The starting design was a 119-residue nanobody modelled against a DUF6894 domain-containing protein from Methylobacterium, possibly just one domain of it.

Target: MRYFTDFTDDRGLSRDEEGLPFADCHAACLSATEALVEAAQDRLRVRADRPAPGDAGLVLETRVRDATGSTVFRARLTLDLDWQAADG

Starting nanobody: QVQLVESGGGLVQAGGSLRLSCAASGYTDSILGTGWYRQAPGKERELVAGIFSYSGSTYYADSVKGRFTISRDNAKNTVYLQMNSLKPEDTAVYYCAALVYEDGFKTYWGQGTQVTVSS

A model of the two together, with the target as the first chain:
């Protein structure tokens, strides 16, 4: 069946207009979740949008829609950063 | 921007083997994962195999599991699809695609390479 995987970060929504066939929802949802973890790891490498000291953290979301457009799965990854060094 | 160039397609007899290559250029450090997709005439494009950049986790469609192997060469920014025990139903245009995370999420596609498996 065809599933559509959207991603959201602090800069907005990336909507999947094409979709991909998967054996079932479980396969599509695991794939989306793994991609979310990969994106979080990418945000932590040396790049312009890497969290700076003082930043609260990262919130990344994915949702999987089926062929009817209905959301069948959501995942949210939250990394909370507490920069204690700024107080101490 | 990421550019993807596929190569290695061709005509092969059933039971034969081919190795596809997907060479990436541009902002390749931002690639989260690379996949091989195929589209036969009159059919929808389907994911055949994929590999994630950080974890190295792989995915295979049931129809190719045990016959196809995806791998990557980080030094060459190239992802390979080794296709063994080819069947006529594997005949399709094979596309490489990369999921990129820079200013948002975006998928880049190659132009495709034809694989034809004769019986």
């Amino acid at each position: 069946m065809r599933y559509f995987t959207d991603f959201t970060d602090d800069r907005g929504l990336s909507r999947d207009e094409e979709g991909l066939p998967f054996a079932d929802c479980h396969a599509a949802c695991l794939s989306a979740t793994e991609a979310l973890v990969e994106a979080a790891q990418d945000r932590l490498r040396v790049r312009a949008d890497r969290p700076a000291p003082g930043d609260a953290g990262l919130v990344l979301e994915t949702r999987v829609r089926d062929a009817t457009g209905s959301t069948v799965f959501r995942a949210r990854l939250t990394l909370d950063l507490d920069w204690q060094a700024a107080d101490g | 921007q990421v550019q993807l160039v596929e190569s290695g397609g061709g005509l092969v007899q059933a039971g034969g083997s081919l190795r596809l290559s997907c060479a990436a250029s541009g902002y390749t450090d931002s690639i989260l994962g690379t996949g091989w997709y195929r589209q036969a005439p009159g059919k929808e494009r389907e994911l055949v195999a994929g590999i994630f950049s950080y974890s190295g986790s792989t995915y295979y469609a049931d129809s190719v599991k045990g016959r196809f192997t995806i791998s990557r060469d980080n030094a060459k920014n190239t992802v390979y699809l080794q296709m063994n025990s080819l069947k006529p139903e594997d005949t399709a245009v094979y596309y490489c695609a990369a999921l990129v995370y820079e200013d948002g999420f975006k998928t880049y596609w190659g132009q495709g390479t034809q694989v034809t498996v004769s019986s």

All structures and binding outcomes here were computed, and none came from experiment. Numbering runs sequentially along each chain rather than following an antibody scheme.

The nanobody's L32 in CDR1 and its CDR2 loop lay along the target helix carrying E34, A35, E38, A39 and D42. From CDR3, Y101 reached the target's D9 and R43, while F105 rested against its F7, S14 and A39. On the framework side, Y37 met target L20 and W109 met target E18. Each variant was compared with the working design, meaning the best one up to that point.

## Variant 1: position 54

Swapping Y to M at position 54, in CDR2, ranked far worse. The tyrosine had lain against target E38, Q41, D42 and R45 and hydrogen-bonded to the last two. Methionine has neither a ring nor a hydroxyl, which may be why the complex could no longer be modelled reliably.

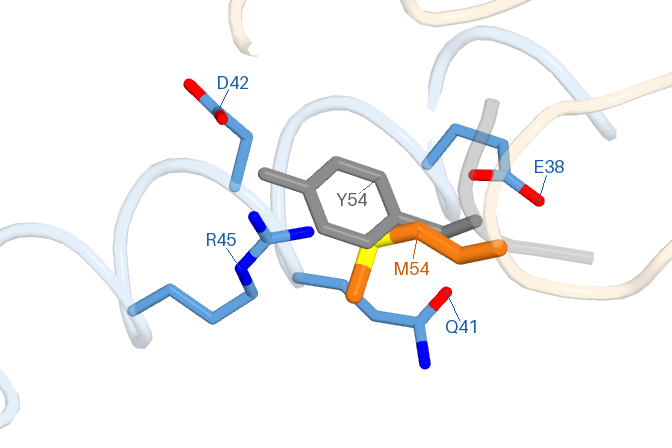
Y to M at position 54, with the old side chain in gray, the new one in orange and target E38, Q41, D42 and R45 in blue. Each close-up shows one of several predicted models, with close polar atoms joined by dashes; only those that persist from model to model count as bonds in the text.

## Variant 2: position 105

F to H at position 105 ranked far worse, and the binder's placement became uncertain. This CDR3 phenylalanine had covered target F7, S14 and A39, with a backbone hydrogen bond to S14. A smaller, more polar ring probably suited that largely nonpolar patch poorly.

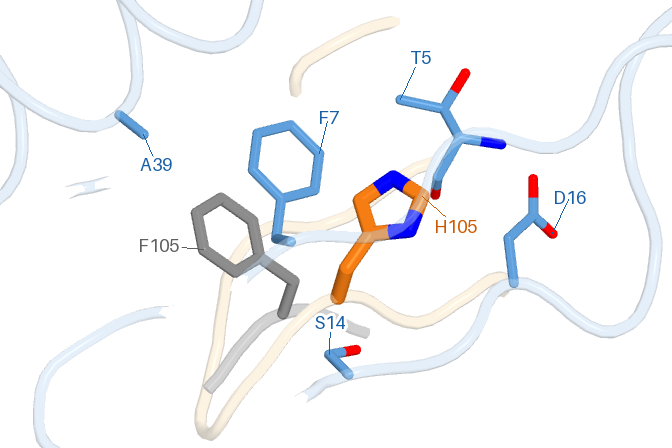
F to H at position 105, with target F7, S14 and A39.

## Variant 3: position 55

With S to D at position 55, the design ranked far worse and had no dependable binding arrangement. The CDR2 serine had hydrogen-bonded to target E38 through both backbone and side chain. Aspartate would replace a hydroxyl donor with a negative charge facing another, a likely source of repulsion.

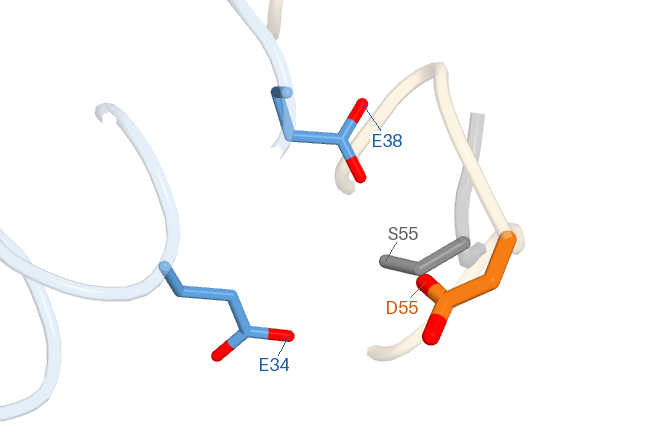
S to D at position 55, laid onto the earlier design's pose beside target E34 and E38.

## Variant 4: position 30

S to T at position 30, in CDR1, ranked about the same. Serine had only grazed target D42 and R45, and threonine made no lasting contact. Backbone hydrogen bonds from binder D29 to target R45 and binder S53 to target E38 disappeared at no evident cost. The serine stayed.

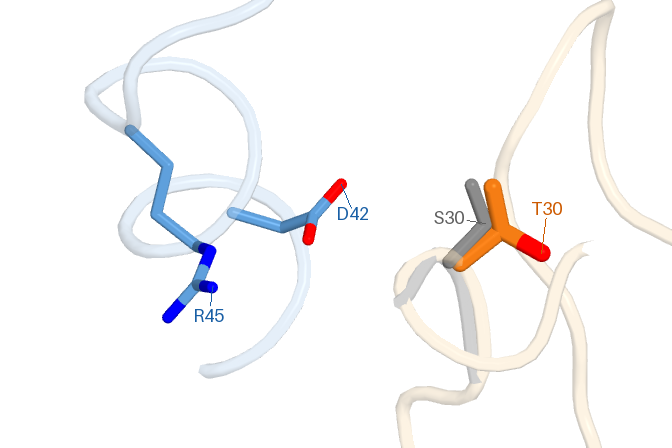
S to T at position 30, near target D42 and R45.

## Variant 5: position 30

Changing S to E at position 30 ranked worse. Glutamate might have paired with a nearby arginine, but it only brushed target D42, R45 and R47, and binder W109 lost contact with target E18. The new charge apparently found no firm partner.

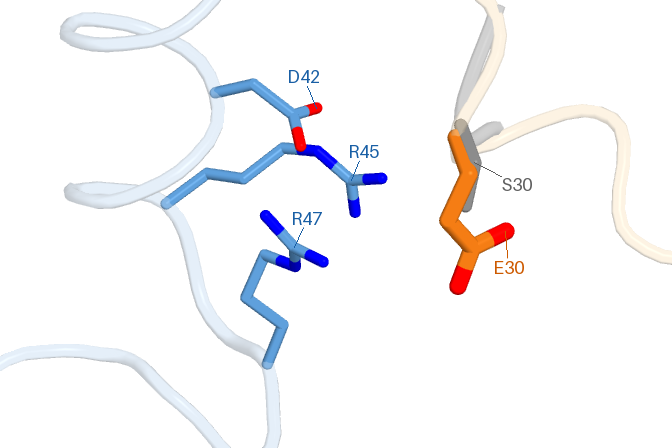
S to E at position 30, with target D42, R45 and R47.

## Variant 6: position 30

S to G at position 30 ranked better and became the working design. Glycine skimmed target D42 and R45 just as serine had, so the contacts did not explain the gain. It allows backbone angles that other residues disfavor, which may have helped CDR1 settle.

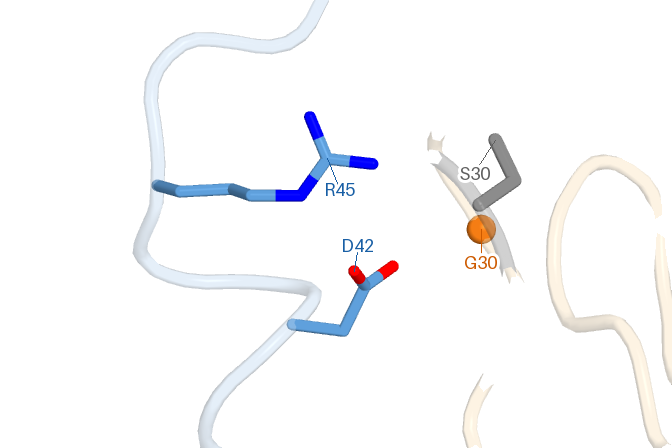
S to G at position 30, near target D42 and R45.

## Variant 7: position 32

The swap of L to R at position 32 ranked far worse, leaving no trustworthy model of the complex. Leucine had nestled against target E38, A39 and D42. Those acids might seem to invite arginine, but the spot probably needed a compact nonpolar group against the helix.

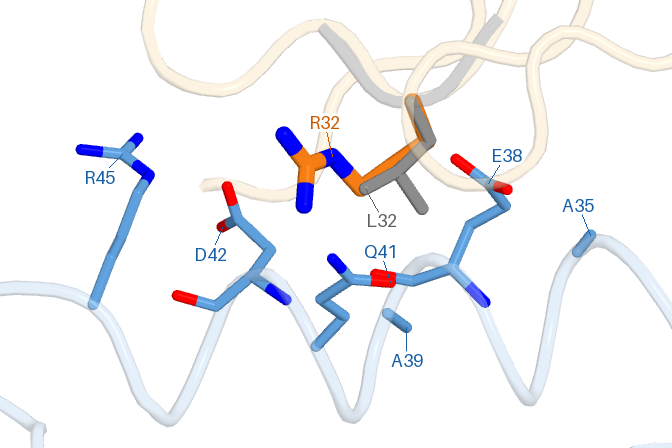
L to R at position 32, laid onto the earlier design's pose among target A35, E38, A39 and D42.

## Variant 8: position 105

F to Y at position 105 ranked far worse. One added hydroxyl was enough to make the docking uncertain where phenylalanine had fitted against target F7, S14 and A39. Together with the histidine result, this suggested a snug site with little tolerance for polar atoms on the ring.

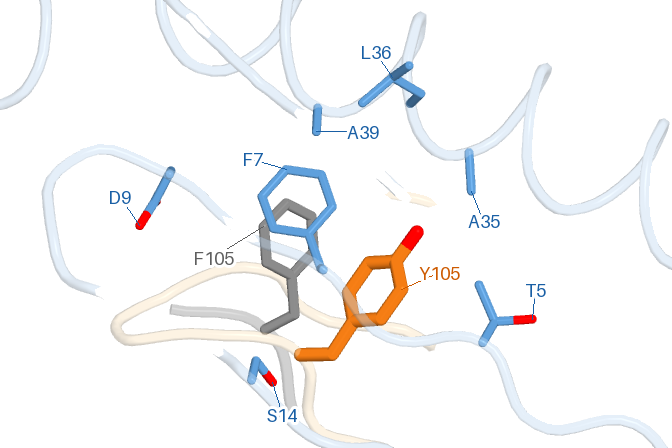
F to Y at position 105, with target F7, D9, S14, L36 and A39.

## Variant 9: position 54

Y to K at position 54 ranked far worse, with no convincing placement on the target. Lysine could in principle pair with target E38 or D42. Like methionine, though, it lacked the flat surface tyrosine had laid across E38, Q41 and D42, and its charge may have been unwelcome near target R45.

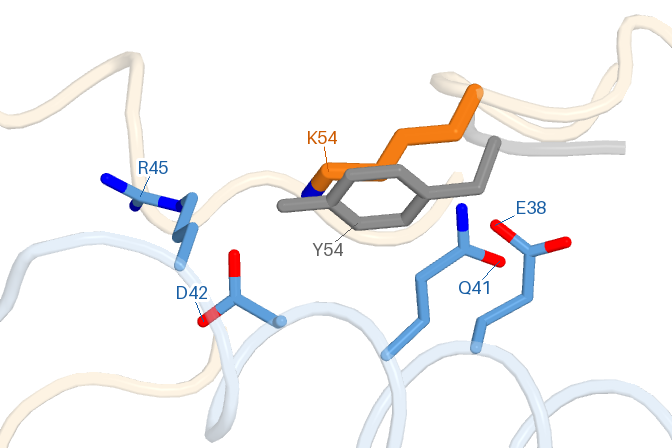
Y to K at position 54, laid onto the earlier design's pose with target E38, Q41, D42 and R45.

## Variant 10: position 52

Going from F to Y at position 52, in CDR2, ranked worse. Phenylalanine had touched target E34, A35 and E38, whereas tyrosine kept only the two glutamates. The hydroxyl may have nudged the ring off A35, and a new hydrogen bond from binder Y27 to target R47 did not compensate.

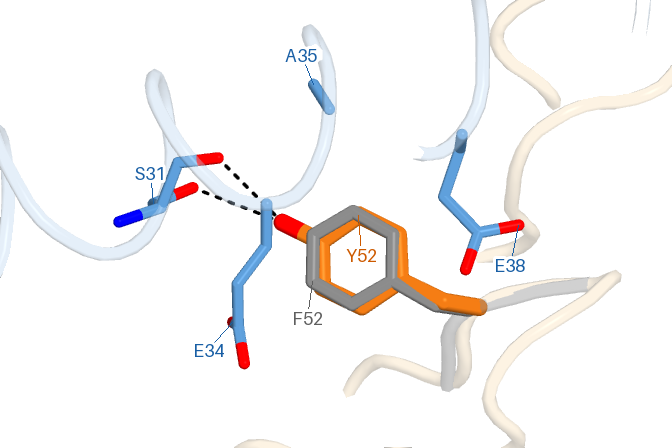
F to Y at position 52, with target S31, E34, A35 and E38.

## Variant 11: position 29

D to G at position 29, in CDR1, ranked better, so it joined G30 in the working design. Aspartate's backbone had hydrogen-bonded to target R45, while glycine had no persistent contact. The salt bridge between binder R45 and target E18 also went. These losses could not explain the improvement, though a freer loop or one less negative charge near an acidic helix might.

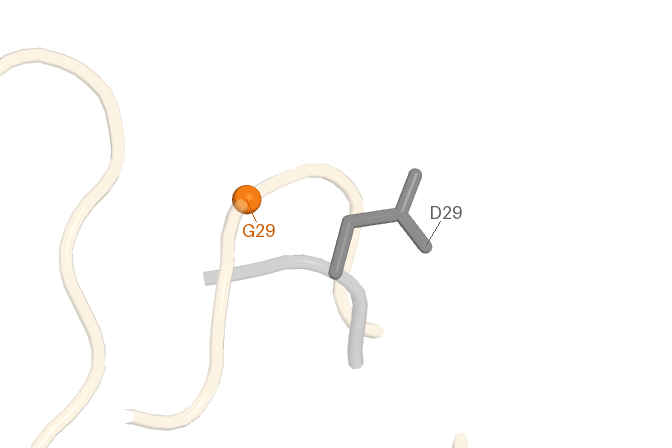
D to G at position 29, with the old binder laid onto the new pose and no target residue close enough to draw.

## Variant 12: position 55

S to R at position 55 ranked far worse, and the model no longer settled on a binding mode. Arginine offered the opposite charge to target E38, yet failed as aspartate had. Serine's small size and short-range hydrogen bond to E38 therefore seemed to matter more than charge.

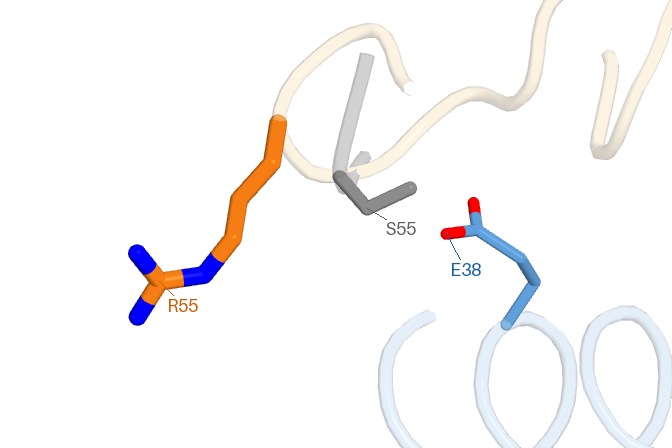
S to R at position 55, laid onto the earlier design's pose beside target E38.

## Variant 13: position 101

Replacing Y with H at position 101, in CDR3, ranked far worse. Tyrosine had hydrogen-bonded to target D9, R11 and R43 while pressing against D9, A39 and R43. Histidine kept only the D9 bond and added a backbone bond to target R47, and binder F105 gained contact with D9. The shorter ring presumably could not span the site.

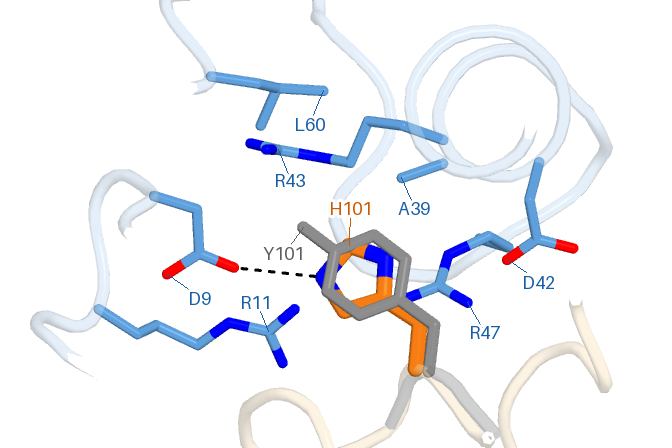
Y to H at position 101, with target D9, R11, A39, R43 and R47.

## Variant 14: position 52

F to V at position 52 ranked far worse and gave no credible docked structure. Valine is nonpolar too, but short and branched, and it probably could not cover target E34, A35 and E38 as the ring had.

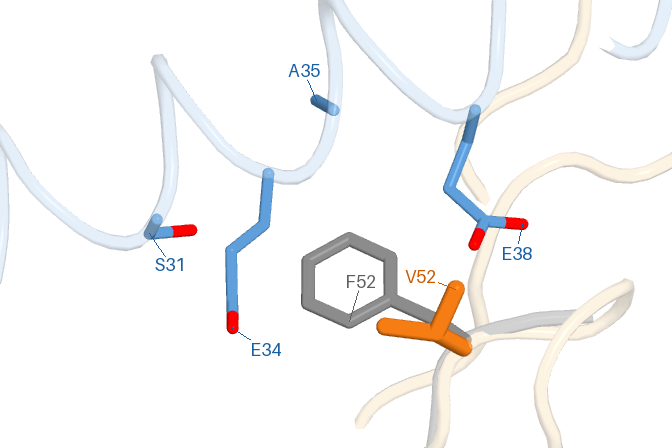
F to V at position 52, laid onto the earlier design's pose with target S31, E34, A35 and E38.

## Variant 15: position 54

Y to N at position 54 ranked far worse. Asparagine hydrogen-bonded to target E38 and R45 and still touched E38 and Q41, but it lost D42 entirely and no longer lay against R45. Binder S53 also lost its backbone bond to E38. Salt bridges from binder E44 and R45 to target R2 and E18, respectively, and a bond from binder S55 to target E34 did not rescue it. Polar contacts were apparently no substitute for tyrosine's reach and ring.

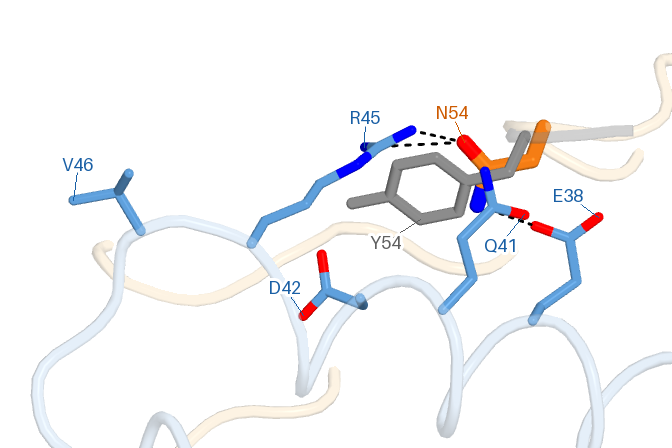
Y to N at position 54, with target E38, Q41, D42 and R45.

## Variant 16: position 30

The G to N swap at position 30 ranked worse. Glycine had been in faint contact with target D42, and asparagine added only a glancing touch on target R45, while binder L99 lost contact with target F7. No side chain tried here had gained a real hold, consistent with backbone freedom being the useful property.

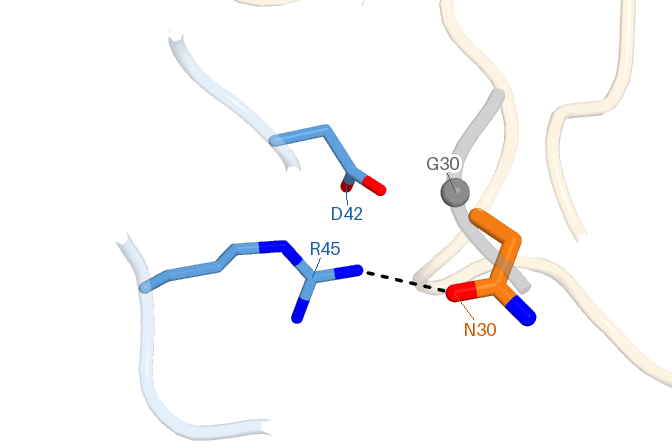
G to N at position 30, near target D42 and R45.

## Variant 17: position 32

Shortening L to V at position 32 ranked far worse. Valine still met target E38 and A39 but no longer reached D42, and binder W109 lost a hydrogen bond to target E18. Given the arginine result, this site seemed to need leucine's length as well as its nonpolar character.

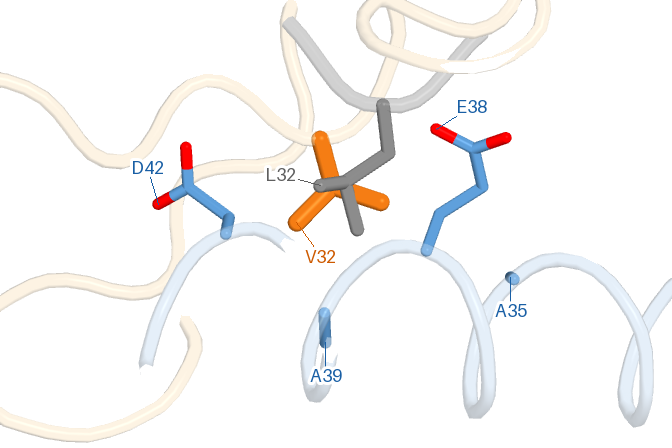
L to V at position 32, with target A35, E38, A39 and D42.

## Variant 18: position 52

F to W at position 52 ranked better and was carried into the working design with both glycines. Tryptophan kept the contacts with target E34, A35 and E38, extended to S31, and hydrogen-bonded to E34. Unlike tyrosine, it offered a donor without giving up A35, so broader coverage and the new bond plausibly both helped.

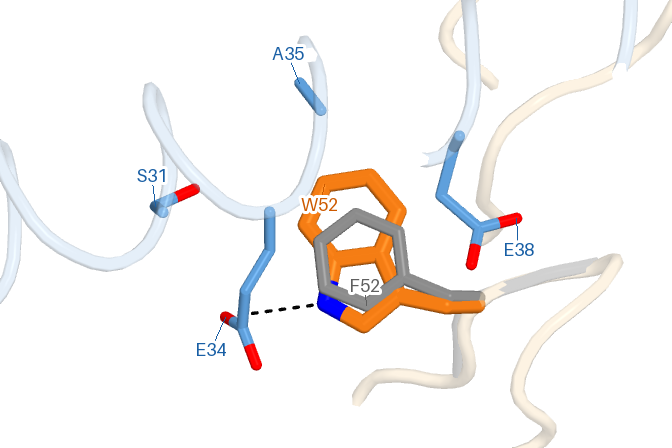
F to W at position 52, with target S31, E34, A35 and E38.

## Variant 19: position 52

W to I at position 52 ranked far worse, and no reliable pose emerged. Isoleucine had neither the indole's breadth across target S31, E34, A35 and E38 nor its donor for E34. As with valine, a branched aliphatic group appeared unable to stand in for a ring.

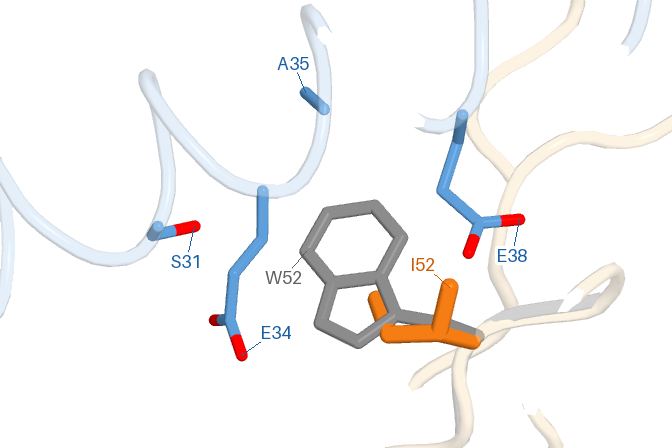
W to I at position 52, laid onto the earlier design's pose with target S31, E34, A35 and E38.

## What this target wants

The best design overall was variant 18, combining D to G at position 29, S to G at position 30 and F to W at position 52. It ranked far better than the start, with a confidently predicted interface.

Final nanobody: QVQLVESGGGLVQAGGSLRLSCAASGYTGGILGTGWYRQAPGKERELVAGIWSYSGSTYYADSVKGRFTISRDNAKNTVYLQMNSLKPEDTAVYYCAALVYEDGFKTYWGQGTQVTVSS

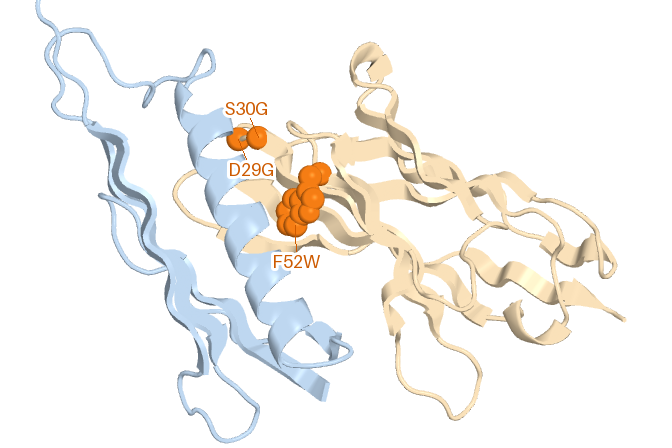
The final complex, with the target in pale blue, the binder in pale orange and the side chains that differ from the start as orange spheres.

The predictions favored a binder that covered the target helix from S31 to R43 with closely fitted side chains. That meant tryptophan at position 52 over target S31, E34, A35 and E38, leucine at 32 against E38, A39 and D42, and tyrosine at 54 across E38, Q41, D42 and R45. A small serine at 55 helped the CDR2 backbone hold target E38. In CDR3, they favored tyrosine at 101 to link target D9, R11 and R43, and phenylalanine at 105 against target F7, S14 and A39. At the interface's edge, glycine was preferred at 29 and 30. Binder Y37, S53, E102 and W109 also made contacts but were never varied.

The predictions argued against smaller side chains at 32, 52, 54 and 101, a hydroxyl on the ring at 52, and a polar ring at 105. They also disfavored every charged swap tried, at 30, 32, 54 and 55, even where an opposite charge lay nearby. Although much of this surface was charged, the modelled gains came from a broader aromatic fit and, possibly, a more flexible CDR1.